# A helical minibinder against a nuclear transport factor 2 family protein

The binder covers a mixed surface on a nuclear transport factor 2 family protein from Nocardiopsis alba. The site spans the end of a helix, nearby loops and part of a sheet, with aromatic and aliphatic side chains alongside charged ones. The 64-residue binder meets it with helices 1 and 4.

Target sequence: MVVRMNGETAASAVAGFISIWNERDPKARRAAGERVLAPNVVYVDPEISAEGLAAFDAYVDTWQRSFPGMNFHFKEVRAHHDLVHFEWGFGRPGGEVVAEGWDAMTLGDQGIARVYGFFA

Starting binder: MKATEDFFKKIARKYFSPDDAREFIALIDAGDVEGQIALLKKILAGSDNVVTRTLTRPMIAYLQ

All structures and binding outcomes here are computer predictions, not measurements. Each design is made from, and compared with, the baseline, meaning the best design so far.

## R57->K

Binder R57, in helix 4, lies against V98 on a target strand. What R57->K does to predicted binding is leave it about as is. Lysine only grazes V98, which suggests that close contact here adds little. The baseline keeps arginine.

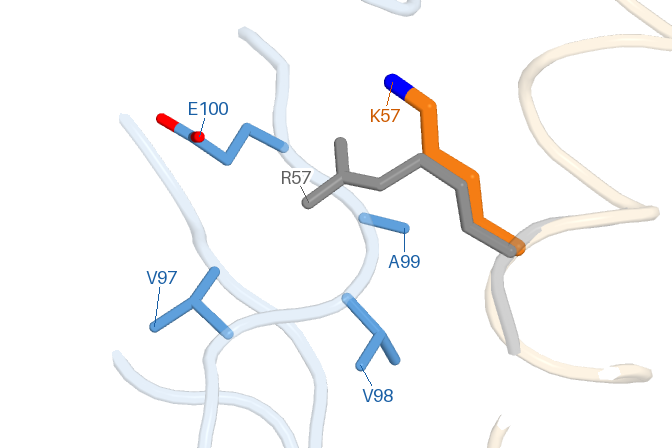
R57->K near target V98 and A99, with the old side chain in gray, the new one in orange and target residues in blue. In every panel, a dashed line is a polar contact in that particular model; the text goes by what most predictions agree on, which may be fewer bonds.

## A3->D

Binder A3, near the start of helix 1, touches target R65. Predicted binding after A3->D is stronger. Aspartate keeps that contact and adds a salt bridge to R65, a charge pairing that alanine cannot offer and the likely source of the gain. D3 joins the baseline.

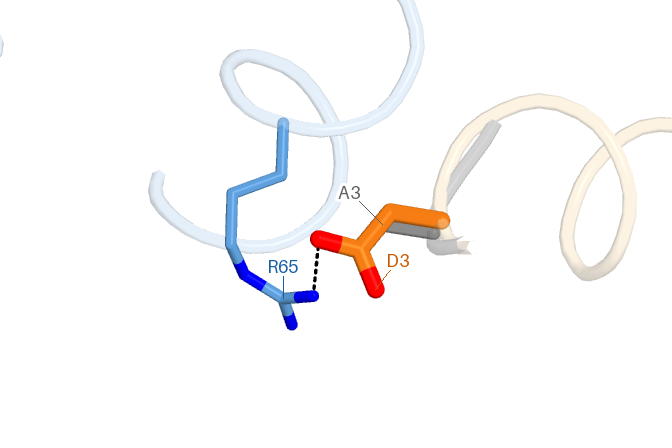
A3->D beside target R65.

## K10->R + K14->H

In binder helix 1, K10 brushes target E47, while K14 forms a salt bridge with E47 and a hydrogen bond to its backbone. Once K10->R + K14->H is introduced, the predicted interaction weakens. The model cannot place the binder reliably. Histidine is shorter than lysine and mostly neutral, so it may pair poorly with E47, but the two substitutions cannot be separated here. Both are dropped.

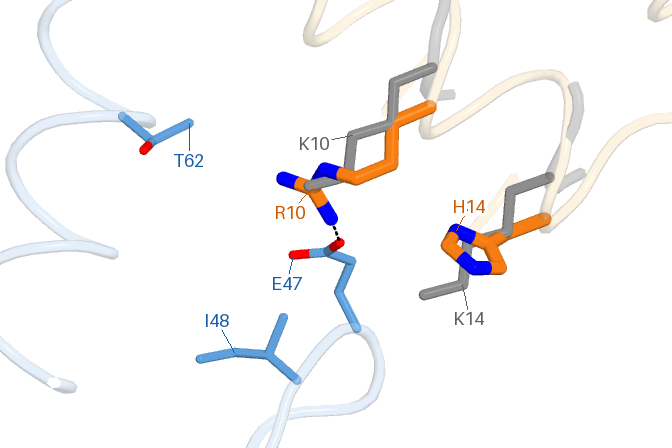
K10->R + K14->H with target E47, I48 and T62.

## A61->V

Binder A61, late in helix 4, touches target V98 and hydrogen-bonds through its backbone to target R92. What A61->V does to modelled binding is weaken it. The resulting arrangement is uncertain. Branched valine may crowd a spot where the backbone comes close to the target, and it also suits a helix less well. Alanine stays.

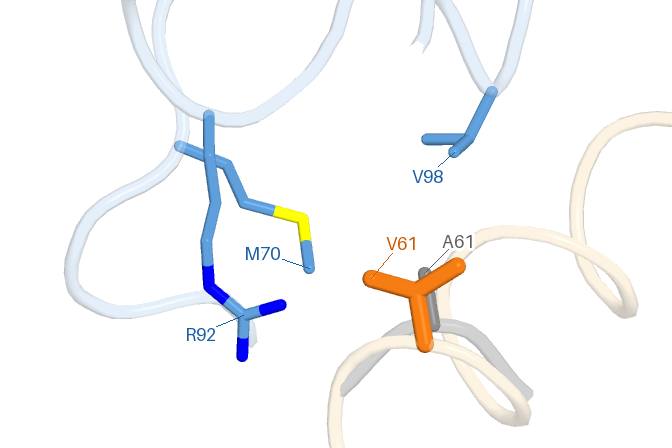
A61->V among target M70, R92 and V98.

## K14->E + V51->I

Binder K14 pairs with target E47, and binder V51, in helix 4, nestles against target P46 and F119. Binding after K14->E + V51->I is predicted to be weaker. No dependable binding geometry emerges. Glutamate could repel E47, and the larger isoleucine could overfill the space beside the two rings. Either might be responsible, and neither is kept.

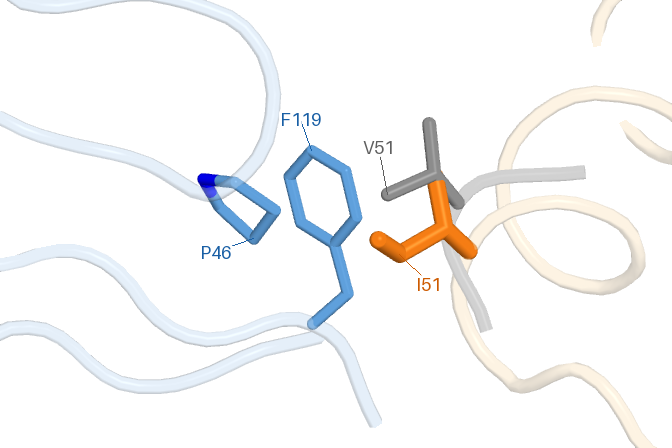
V51->I beside target P46 and F119.

## Y62->R

Binder Y62, at the end of helix 4, rests on target P68. Once Y62->R is introduced, the computed interaction persists essentially unaltered. Arginine still covers P68 and adds a hydrogen bond to the backbone of target S66. Elsewhere, binder T4 loses its own bond to that backbone, and binder K14 loses its salt bridge to target E47. Gains and losses may cancel, and the baseline retains tyrosine.

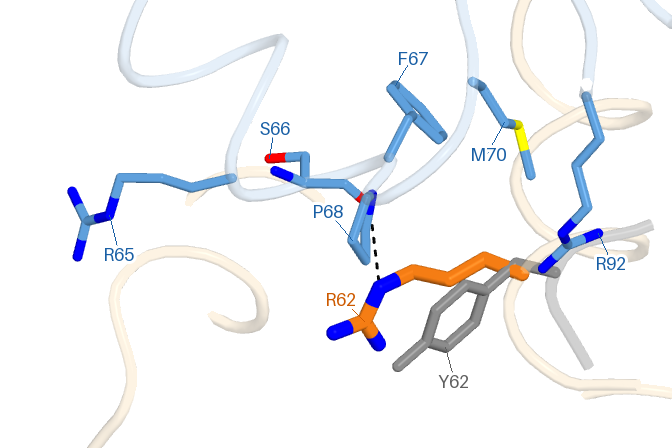
Y62->R near target S66, F67 and P68.

## Y15->F

Binder Y15, in helix 1, lightly touches target P46 and E47. What Y15->F does to predicted binding is weaken it. Phenylalanine sits against E47, while contacts shift along helix 4: binder V50 leaves target F119, binder L55 reaches it, and binder M59 leaves target F67. The tyrosine hydroxyl may suit the acidic neighbor, though the contacts give no clear explanation. Y15 remains.

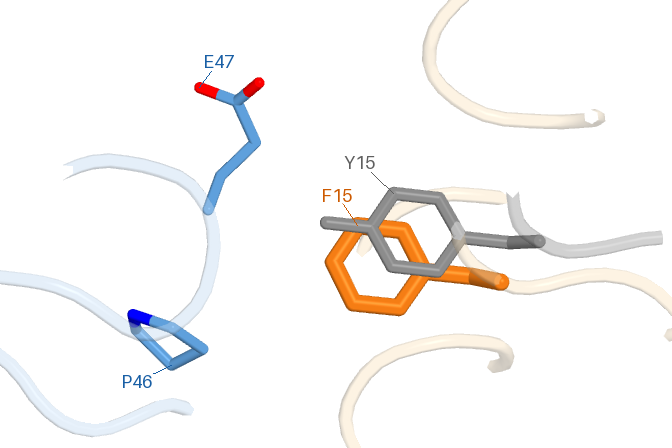
Y15->F next to target P46 and E47.

## T4->K

Binder T4, in helix 1, lies against target S66 and hydrogen-bonds to its backbone. Expected binding after T4->K is weaker. The binder's placement becomes unreliable. Threonine offers a hydroxyl close to its own main chain, a short-range fit that a long, flexible lysine probably cannot reproduce. The substitution is discarded.

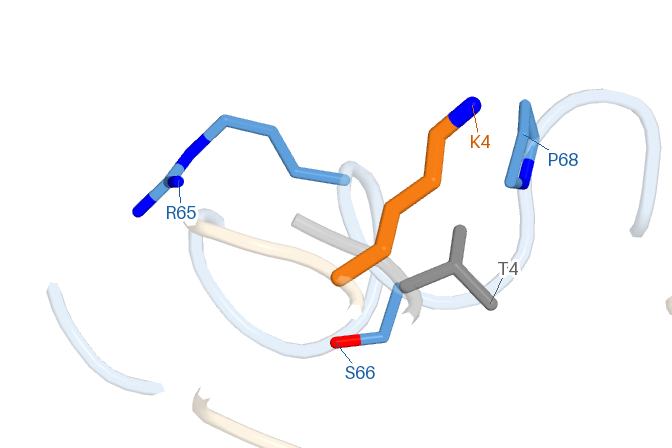
T4->K with target R65, S66 and P68.

## T4->M

Here methionine replaces the same binder threonine, which contacts target S66 and its backbone. Once T4->M is introduced, the predicted interaction weakens sharply. Again the model settles on no trustworthy arrangement. Methionine is uncharged, so positive charge alone cannot account for both results at this position. Extra length and the missing hydroxyl are likelier causes. T4 stays.

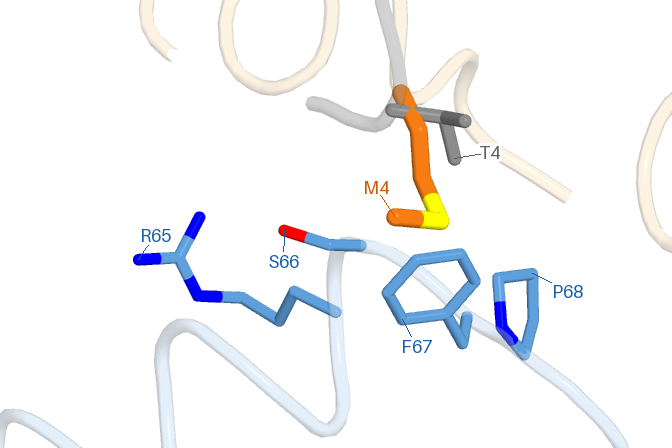
T4->M, laid onto the earlier design's pose, near target R65, S66, F67 and P68.

## F8->G

Binder F8, in helix 1, meets the ring of target F67. What F8->G does to computed binding is leave it roughly unchanged. Glycine makes no lasting target contact. The salt bridge between binder K14 and target E47 also disappears, as does the contact between binder P58 and target A99. The phenylalanine seems to contribute little in this setting, but with no gain from removing it, the baseline keeps F8.

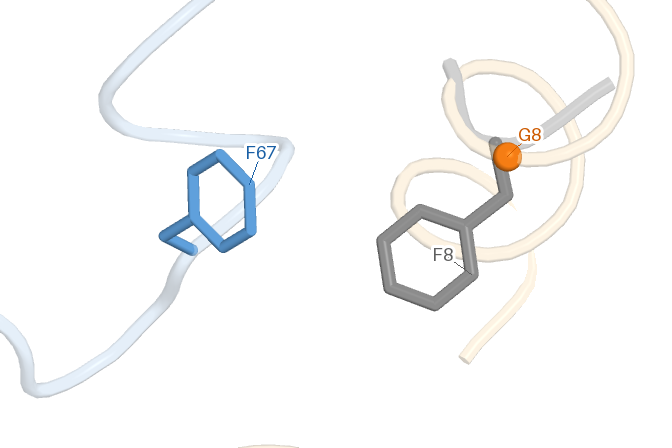
F8->G opposite target F67.

## L55->P

Binder L55, in the middle of helix 4, leans on target W63. Predicted binding after L55->P is much weaker. The model finds no convincing way to seat the binder. Proline lacks the amide hydrogen needed for helical hydrogen bonding, so it probably distorts a helix that carries much of the interface. It is not carried forward.

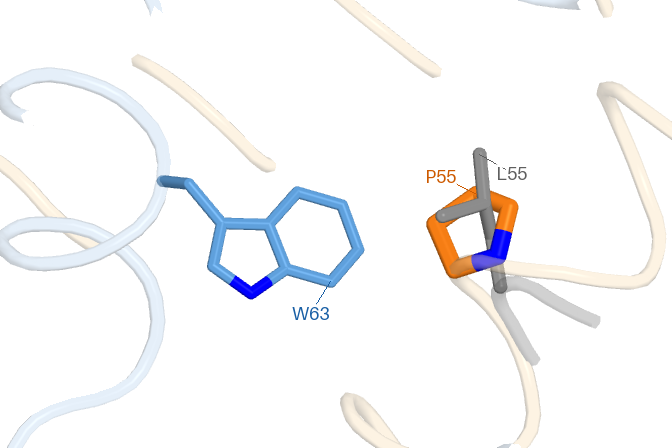
L55->P beside target W63.

## L55->I + R57->G

Binder L55 contacts target W63. In the current baseline, binder R57 touches target V98 and hydrogen-bonds to the backbone of V97 and V98. Once L55->I + R57->G is introduced, the modelled interaction weakens. The geometry is too uncertain to read contacts from. Isoleucine branches near the backbone, while glycine removes the arginine side chain and may loosen the helix. Neither can be singled out, and both are dropped.

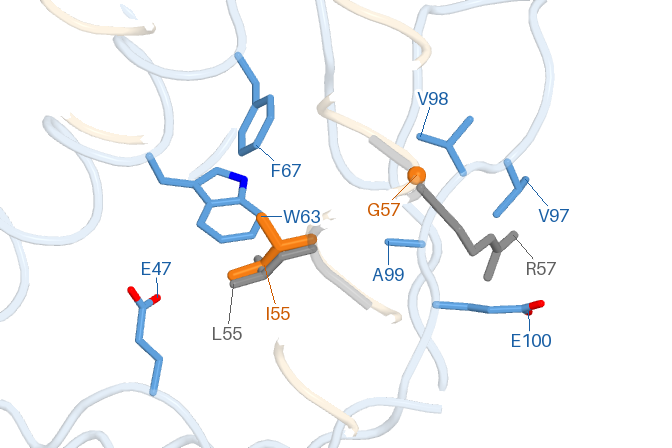
L55->I + R57->G with target E47, W63, F67, V97 and V98.

## F7->E

Binder F7, in helix 1, lies against target W63, S66 and F67. What F7->E does to predicted binding is strengthen it greatly. Glutamate gives up the aromatic neighbors, contacts target R65 and S66, and forms a salt bridge with R65, which binder D3 no longer does. Binder T4 shifts from target S66 to P68, binder L55 gains target F67, and binder K10 ends up near the like-charged R65.

The improvement plausibly comes from a better-placed acid together with a reseating of the surrounding interface. E7 enters the baseline.

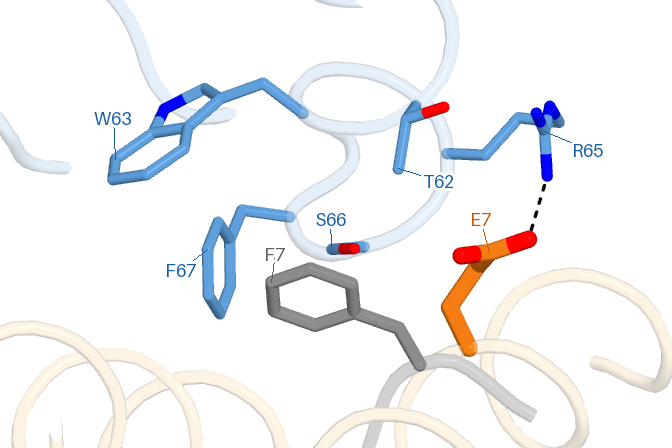
F7->E among target W63, R65, S66 and F67.

## T56->L

Binder T56 sits in helix 4 without a persistent target contact. Binding after T56->L is predicted to be about the same. Leucine does not engage the target either, which probably explains the result. Binder V50 gains contact with target P46, and binder R57 bonds to the backbone of target V98, with no evident benefit. The baseline keeps threonine.

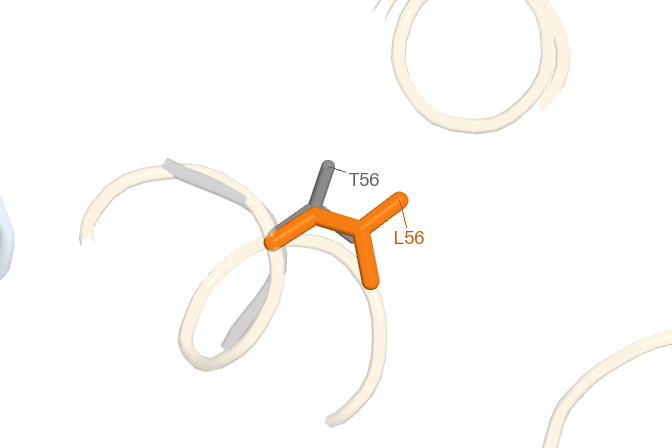
T56->L, with no target residue close enough to be drawn.

## K10->R

Binder K10 now holds its positive charge close to target R65. Once K10->R is introduced, the expected interaction stays much as it was. Arginine skims target E47, T62 and S66, preserving the charge without finding a firm partner. This tolerance hints that K14->H caused the earlier loss when the two were combined, although the baseline has since changed. K10 is retained.

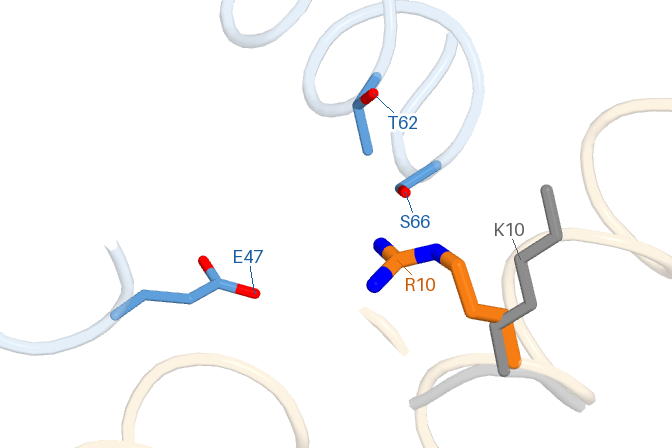
K10->R near target E47, T62 and S66.

## T4->K with E7 present

Binder T4 now hydrogen-bonds to the backbone of target R65 and touches target P68. What T4->K does to modelled binding is weaken it severely. The binder has no well-defined placement. Although its partners have changed, this position still appears to need a compact hydrogen-bonding side chain at the end of the target helix. Threonine remains.

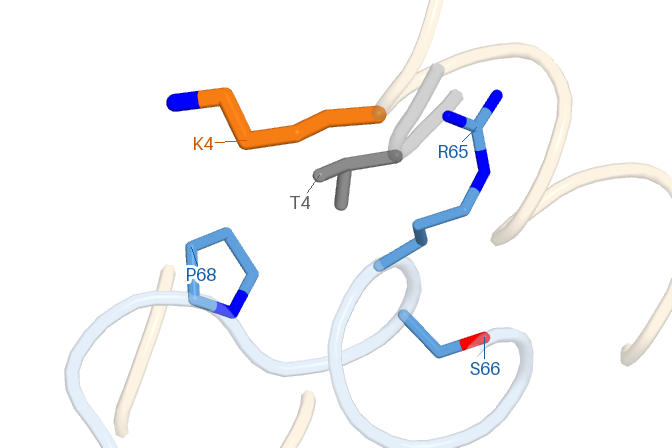
T4->K with target R65, S66 and P68.

## F8->W + L55->K

Binder F8 touches target F67, and binder L55 touches target W63 and F67. Predicted binding after F8->W + L55->K is stronger. Tryptophan rests against target S66 and hydrogen-bonds to its backbone. Lysine keeps the contacts with W63 and F67 and adds a salt bridge to target E47. Binder M59 loses target F67, and binder R57 loses its bond to the backbone of target V97.

Each new side chain offers both nonpolar surface and a polar group, which likely suits a site where rings lie next to polar atoms. Neither is tested alone, so the gain belongs to the pair. Both join the baseline.

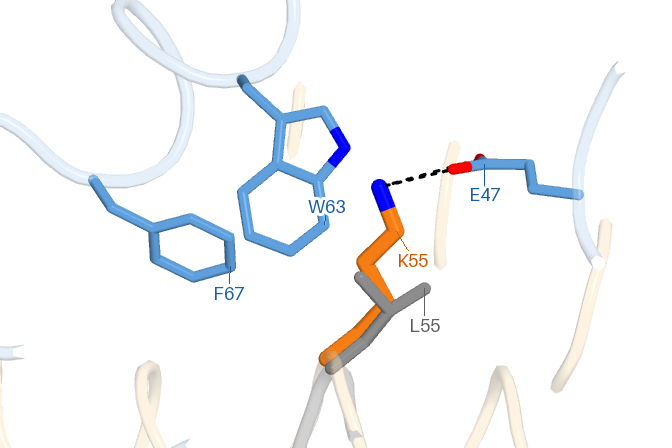
L55->K with target E47, W63 and F67.

## The resulting binder

The best design overall carries A3->D + F7->E + F8->W + L55->K. It is predicted to bind far more strongly than the starting binder, and its interface is modelled with confidence.

Final binder: MKDTEDEWKKIARKYFSPDDAREFIALIDAGDVEGQIALLKKILAGSDNVVTRTKTRPMIAYLQ

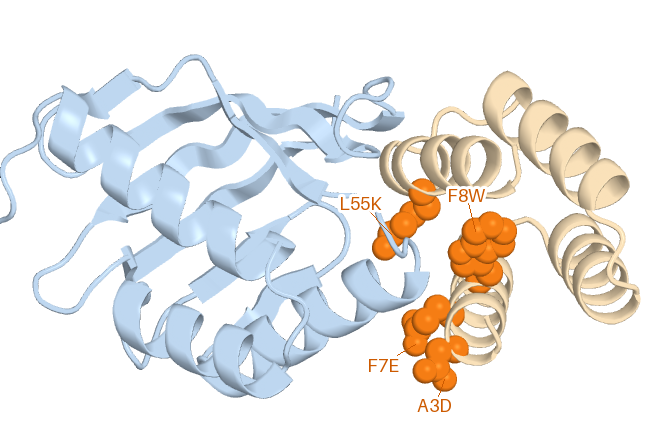
The final complex, with the target in pale blue, the binder in pale orange and the side chains that differ from the start as orange spheres.

## What this target wants from a binder

In binder helix 1, the predictions favor an acid facing target R65. Glutamate at position 7 gives the largest predicted gain, while aspartate at position 3 helps earlier but is outside the final interface. They also favor threonine at position 4, bonding to the target backbone, and tyrosine at position 15, which hydrogen-bonds to target E47 in the final model. Tryptophan at position 8 and lysine at position 55 are favored together, reaching the target's S66 backbone and E47 respectively.

Helix 4 supplies most of the nonpolar contact. Binder V50, V51 and T54 cover target F119, with the valines also reaching P46. The lysine at position 55 lies along target W63 and F67, and binder P58 meets target F67, F90 and V98. Binder V50, T54 and P58 are never varied, so their roles rest on contacts alone. A small residue is preferred at binder position 61, near target R92 and V98, and either tyrosine or arginine at position 62 can cover target P68.

The predictions argue against lysine or methionine at binder position 4, phenylalanine at 15, proline at 55 and valine at 61. Replacing binder K14 fares poorly only in combinations, and its salt bridge can vanish at no apparent net cost, so that warning is less certain. The single substitutions tried at binder positions 10, 56 and 57 make little predicted difference.